# Shaping a minibinder against a BPSL0067 family protein

Our target was a BPSL0067 family protein from Gammaproteobacteria, with this sequence: MPRTDGYRSYIDVDRIVTENDKLVSTGSCAALVQYYTKVGVTSGWVAGEEVLGSKIIKRGTAIATFVNGDYPNLPSGNHAALFVEQNDTSITVVDQWEALQKPHKRVIYKKGKNSDGTFKDPSNNAEAFSIIKLKSN

We began with a helical minibinder of 69 residues: QLLRLLAQFFKRHPRFRSLEEDFLNDPSFSDQALREVRRTGDPDQAIRRVFKEWLRNQGKEDEAAALQQ

The predicted pose of the binder on its target:
Amino acid sequence: MPRTDGYRSYIDVDRIVTENDKLVSTGSCAALVQYYTKVGVTSGWVAGEEVLGSKIIKRGTAIATFVNGDYPNLPSGNHAALFVEQNDTSITVVDQWEALQKPHKRVIYKKGKNSDGTFKDPSNNAEAFSIIKLKSN
Amino acid sequence: QLLRLLAQFFKRHPRFRSLEEDFLNDPSFSDQALREVRRTGDPDQAIRRVFKEWLRNQGKEDEAAALQQ
């Protein structure tokens, strides 16, 4: 069944931060999202609604950056996270990556676009995130 | 593993030690540093190259210039 509001974490995102003393699963950003939501393998991900300004996104929703609508598992510039909240200029997420010790909550600000229309610094740019949807669901 | 290598790097570059936490908390650049260390097997040069790029991305051009290859 297709979802328009994305896939939500089965526990509150603040508990993810307080209840883990080390990285979740393999320690990648995608692994955190896969552990707490039903998004499945990254090859099945497709870009849904843009996060910033979304009226339908809920706390704990799986979000990611995409290239041409797909999540290509690039060496850098890709990111996946769990949505917490937003305002006009930023989103707050719970995420992790291999260089960290454990999941954390952080604020990501708008950074705009390059002249070719691609997002500046996508993994650190609020505008670059979309809700994760699943292909052929 | 990257934490130890970063600590060693910033010990050799104490003028930049206050930036270690900020660099580690940048997901794109800190994971890039980890991957570059794995790819090259030369932690000092890998971290130096990626940290220099990060300094430029943060608008710290004078600091980046001070960090020689």

The site consisted mostly of target loops, spanning P75 to H79, W97 to Q101 and D121 to N124, with H104 and R106 on a strand. The binder met it mainly through helix 3 and the residues just before it, with help from the start of helix 1.

Every structure and outcome here was computed, and none was measured. Each trial modified the best design so far, which I'll call the reference, and was compared with it.

## Trial 1: N25R

For N25R, the predicted verdict was impaired binding. The binder's N25, ending helix 2, had only grazed target W97 and H104, and with arginine the complex could not be placed reliably. A positive charge may have been unwelcome near target R106. We kept the starting design.

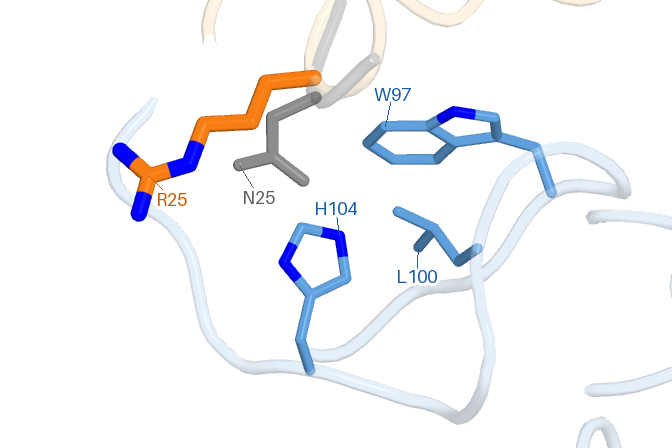
N25R with target W97, L100 and H104, showing the old side chain in gray, the new one in orange and target residues in blue. In every panel, a dashed line is a polar contact in that particular model; the description keeps to bonds found in a majority of the models.

## Trial 2: L2F

Given L2F, the binder was expected to bind better. In helix 1, phenylalanine rested against target A99 as leucine had. Elsewhere, binder L24 gained packing against target L100, while binder R35 lost its hydrogen bond to the backbone of target P75. The broader ring perhaps settled the binder against this nonpolar patch. This became the reference.

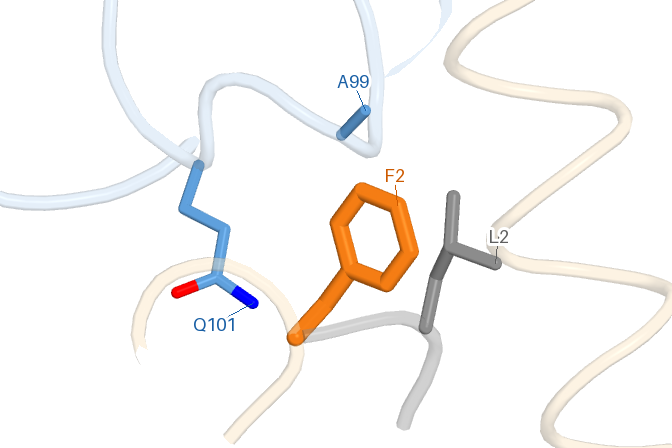
L2F beside target A99 and Q101.

## Trial 3: Q1E

Q1E yielded a looser binder in the prediction, and was dropped. Neither residue at the binder's N-terminus held a steady target contact. Binder S28 lost its packing against target S76, but the contacts offered no clear explanation.

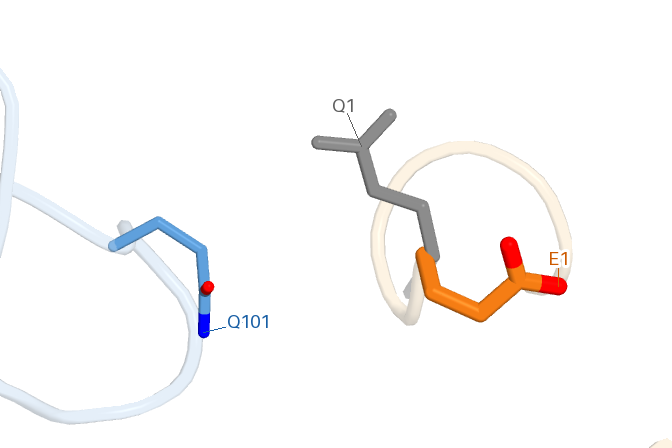
Q1E with target Q101.

## Trial 4: D31W

The computed verdict on D31W was severely impaired binding. The binder's D31, in helix 3, had lain against target W97 and E98 and hydrogen-bonded to the backbone of E98 and A99. Tryptophan gave no dependable bound structure, probably because its bulky ring could neither fit there nor replace those bonds. The reference stood.

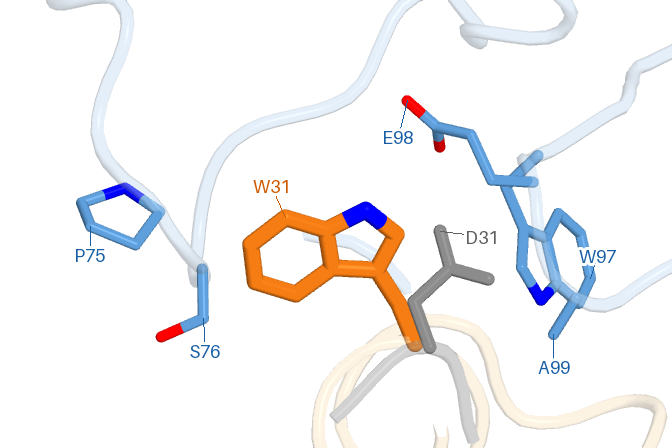
D31W among target P75, S76, W97, E98 and A99.

## Trial 5: S30F+R38K

With S30F+R38K, the binder was predicted to bind far worse. In helix 3, S30 had hydrogen-bonded to target W97, and R38 had formed a salt bridge with target E98. The variant had no convincing placement and was discarded. Since lysine preserved the charge, I suspected crowding by phenylalanine, though the pair could not establish that.

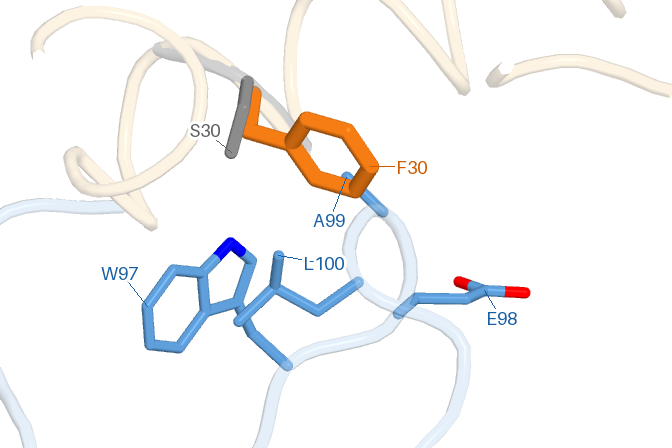
S30F, overlaid on the earlier design's pose, with target W97, E98, A99 and L100.

## Trial 6: S30M+L34I

S30M+L34I produced a much looser binder in the model, so the reference stayed. Where binder S30 had bonded to target W97 and binder L34 had leaned on target E98, the whole arrangement became uncertain. Again a small hydroxyl had given way to a larger nonpolar group, but isoleucine's branching could also have disturbed helix 3.

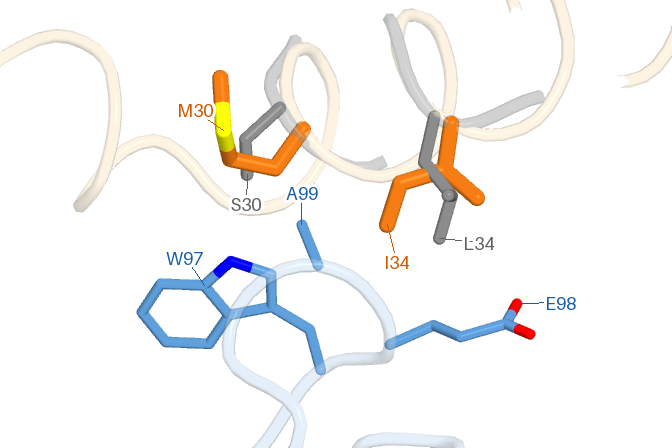
S30M+L34I, overlaid on the earlier design's pose, with target W97, E98 and A99.

## Trial 7: N25M+D31N

For N25M+D31N, the predicted verdict was improved binding. In the reference, binder N25 had made a backbone hydrogen bond to target R106; methionine instead packed against W97, H104 and R106. Binder N31 retained aspartate's contact with target W97 and its bonds to the E98 and A99 backbone, though it no longer packed on E98.

The neighbours shifted too. Binder P27 reached target R106, binder S28 traded packing on target S76 for a hydrogen bond to S123, and binder R35 recovered its bond to target P75, while the binder's R38 lost its salt bridge. Methionine's flexible chain plausibly suited the aromatic surface, and asparagine removed a negative charge near E98. We could not divide the credit here, and both mutations entered the reference.

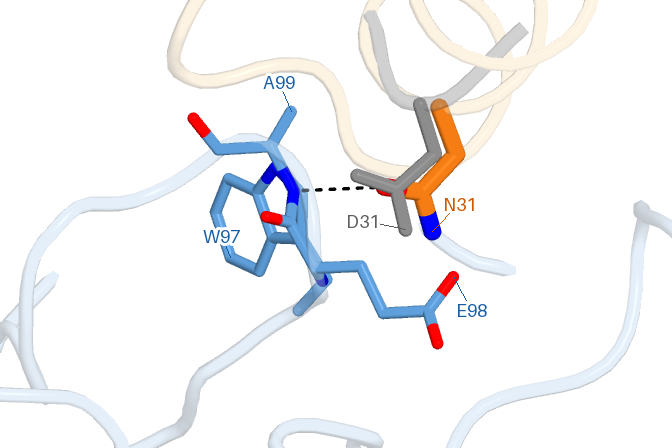
D31N with target W97, E98 and A99.

## Trial 8: M25E

Given M25E, the binder was expected to bind about the same. Glutamate gave up packing against target W97 and R106, but stayed against H104 and hydrogen-bonded to it. Binder R35 also lost packing on target P75. The polar bond may have offset the lost surface. We retained methionine.

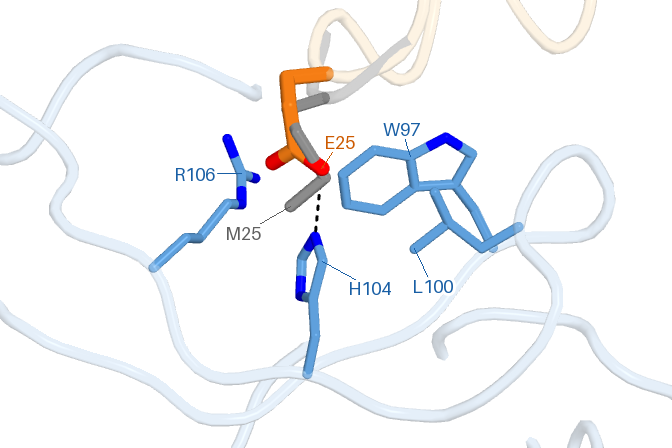
M25E with target W97, L100, H104 and R106.

## Trial 9: D26E+N57Y

D26E+N57Y yielded far looser predicted binding. In the binder's loop, E26 hydrogen-bonded to target N124 and sat near the negative D121, just as D26 had. In helix 4, N57 had only brushed target D121, whereas tyrosine packed against it and bonded to its backbone. Binder S28 also regained contact with target S76. Notice that these added contacts did not explain the result. Neither mutation was kept.

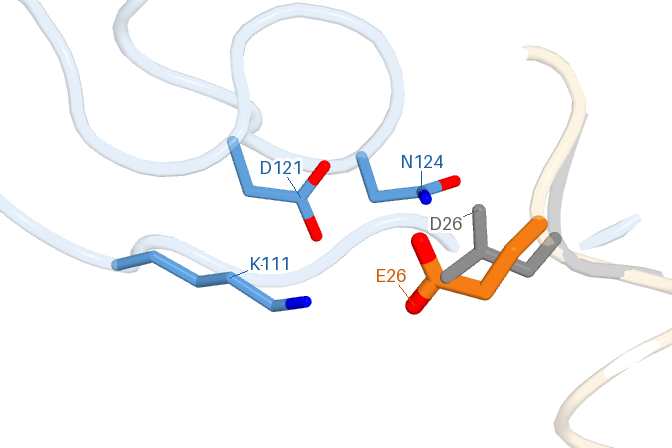
D26E with target K111, D121 and N124.

## Trial 10: F2H+D26Q

The computed verdict on F2H+D26Q was greatly impaired binding. Binder F2 had covered target A99 and binder D26 had bonded to target N124, but the variant gave no trustworthy complex. Histidine may have been too polar, or glutamine too long for the loop's geometry. We left both behind.

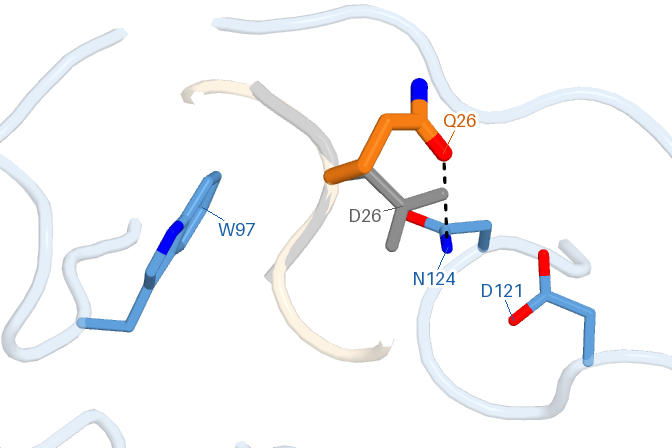
D26Q with target W97, D121 and N124.

## Trial 11: P27I

With P27I, the binder was predicted to bind worse. At the start of helix 3, isoleucine touched target H79, W97 and R106, as proline had. Although the binder's R38 recovered its salt bridge, its S28 lost hydrogen bonds to target G77 and S123, and its N31 slipped off target W97. Proline's rigid ring probably helped position those neighbours, and it stayed.

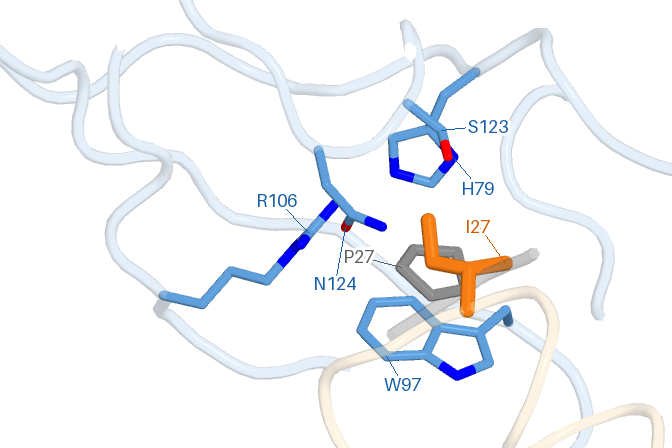
P27I among target H79, W97, R106, S123 and N124.

## Trial 12: S28D

S28D produced a much tighter binder in the model. Early in helix 3, serine had hydrogen-bonded to target S123 and the backbone of G77. Aspartate preserved those bonds and added packing against S76. It also came close to the like-charged target D121, which you might have counted against it. But a carboxylate is a strong hydrogen-bond acceptor and suits a helix's first turn, and those advantages may have outweighed the repulsion. This became the reference.

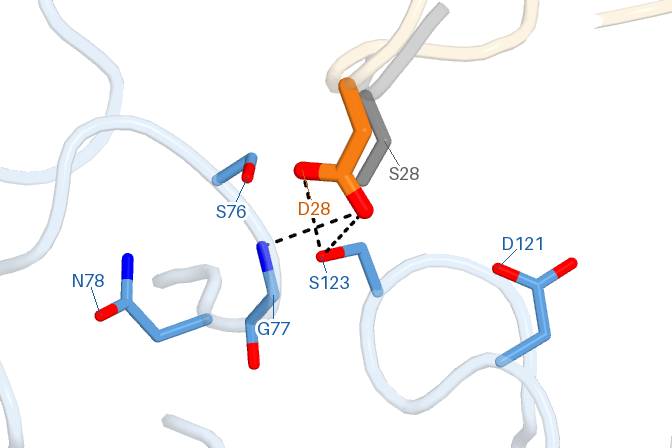
S28D with target S76, G77, N78, D121 and S123.

## Trial 13: D28H+S30L

For D28H+S30L, the predicted verdict was severely impaired binding. Binder D28 had bonded to target G77 and S123, and binder S30 to target W97; now no reliable binding mode emerged. Either larger side chain could have disrupted these close polar contacts. The reference was unchanged.

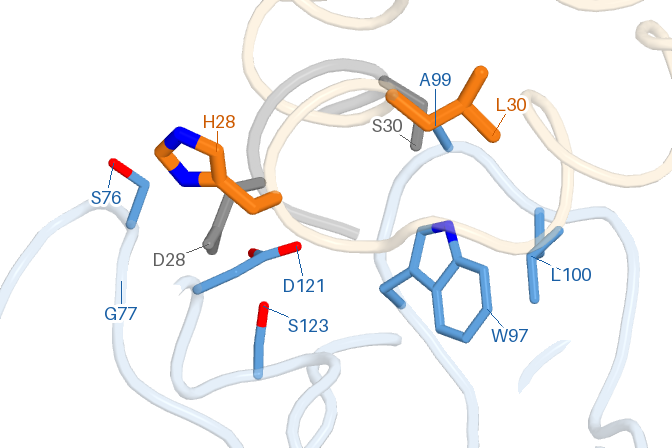
D28H+S30L with target S76, G77, W97, A99, L100, D121 and S123.

## Trial 14: N31D+Q45A

Given N31D+Q45A, the binder was expected to bind much as before, and the reference stayed. Aspartate kept the contact with target W97 and the backbone bonds to E98 and A99, adding packing on E98. Binder position 45, in helix 4, had no steady target contact either way, and binder M25 lost touch with target H104. This hinted that N25M had mattered more in trial 7, although Q45A clouded the comparison.

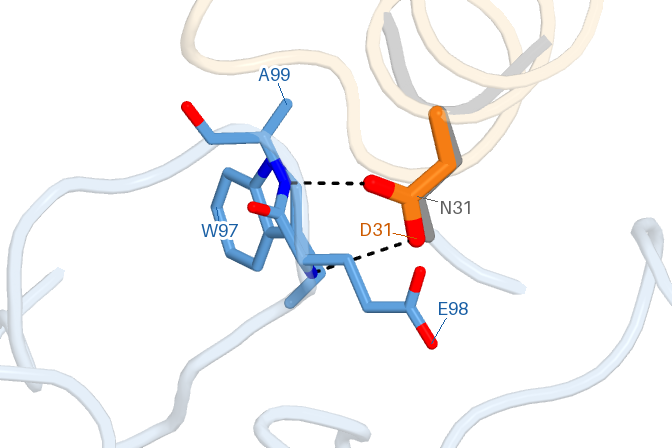
N31D with target W97, E98 and A99.

## Trial 15: F2Y+D28A

F2Y+D28A yielded a far looser binder in the prediction, and was dropped. Tyrosine still rested on target A99, but alanine lost aspartate's hydrogen bonds and its packing on S76, merely skimming target S123. New packing of binder P27 on target S123, and of binder L34 on target A99, did not compensate. D28A looked the likelier cause, though it was never tested alone.

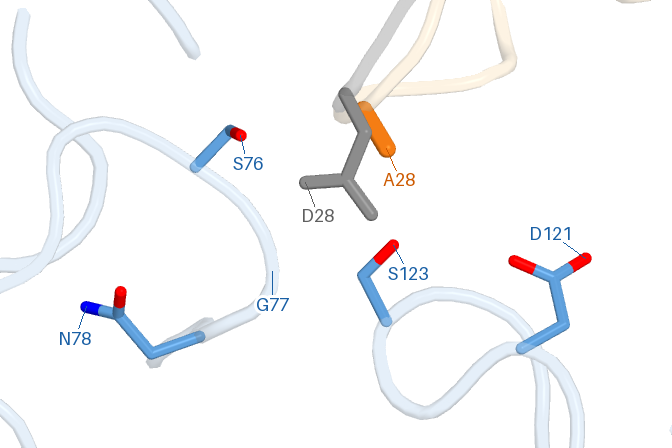
D28A with target S76, G77, N78, D121 and S123.

## Trial 16: R38P

The computed verdict on R38P was roughly equivalent binding. Proline, in helix 3, gave up the salt bridge to target E98 and made no lasting contact, while binder N31 gained a hydrogen bond to E98. That bridge had come and gone in earlier trials, so it probably contributed little. We retained arginine.

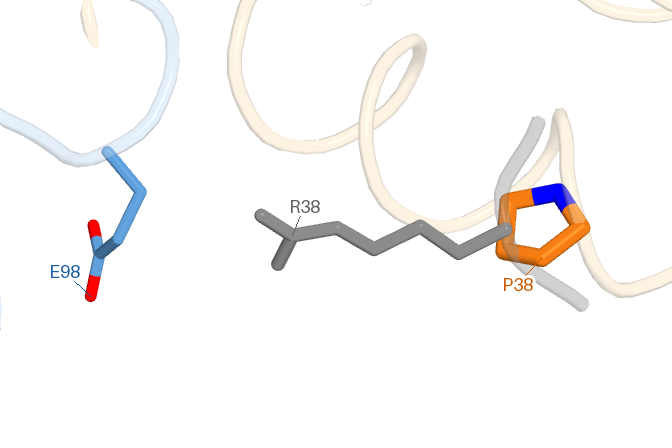
R38P with target E98.

## L2F+N25M+S28D+D31N

The best design overall carried L2F+N25M+S28D+D31N. It had a confidently modelled interface and was predicted to bind far better than the start.

Here is its sequence: QFLRLLAQFFKRHPRFRSLEEDFLMDPDFSNQALREVRRTGDPDQAIRRVFKEWLRNQGKEDEAAALQQ

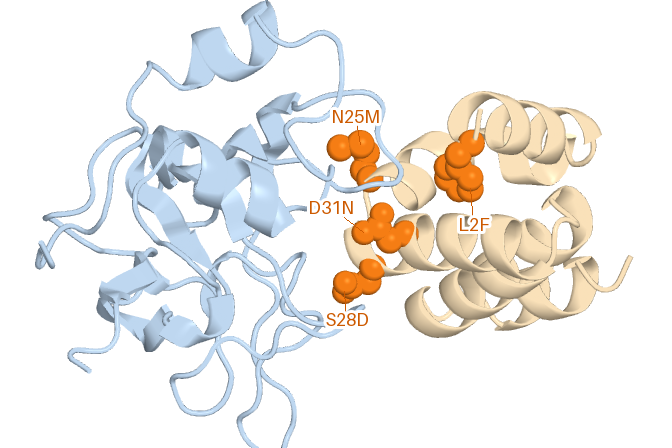
The final complex, with the target in pale blue, the binder in pale orange and side chains that differ from the start as orange spheres.

So what did this target want? The predictions favored a compact run of binder residues, from 24 to 31, fitted around target W97 and the neighbouring loops. They preferred aspartate at 28 to bond with target G77 and S123, rigid proline at 27 against target H79, W97 and R106, and asparagine or aspartate at 31 for the target backbone at E98 and A99. At binder position 25, methionine or glutamate served beside target H104. Phenylalanine at binder position 2, together with L24, covered the target's nonpolar A99 and L100 patch, while the salt bridge from binder R38 appeared dispensable.

On the binder, the predictions disfavored glutamate at 1, arginine at 25, isoleucine at 27 and tryptophan at 31. They also suggested keeping the short polar side chains of D26, D28 and S30: every variant replacing one of them fared far worse, although each carried a second mutation that may have shared the blame.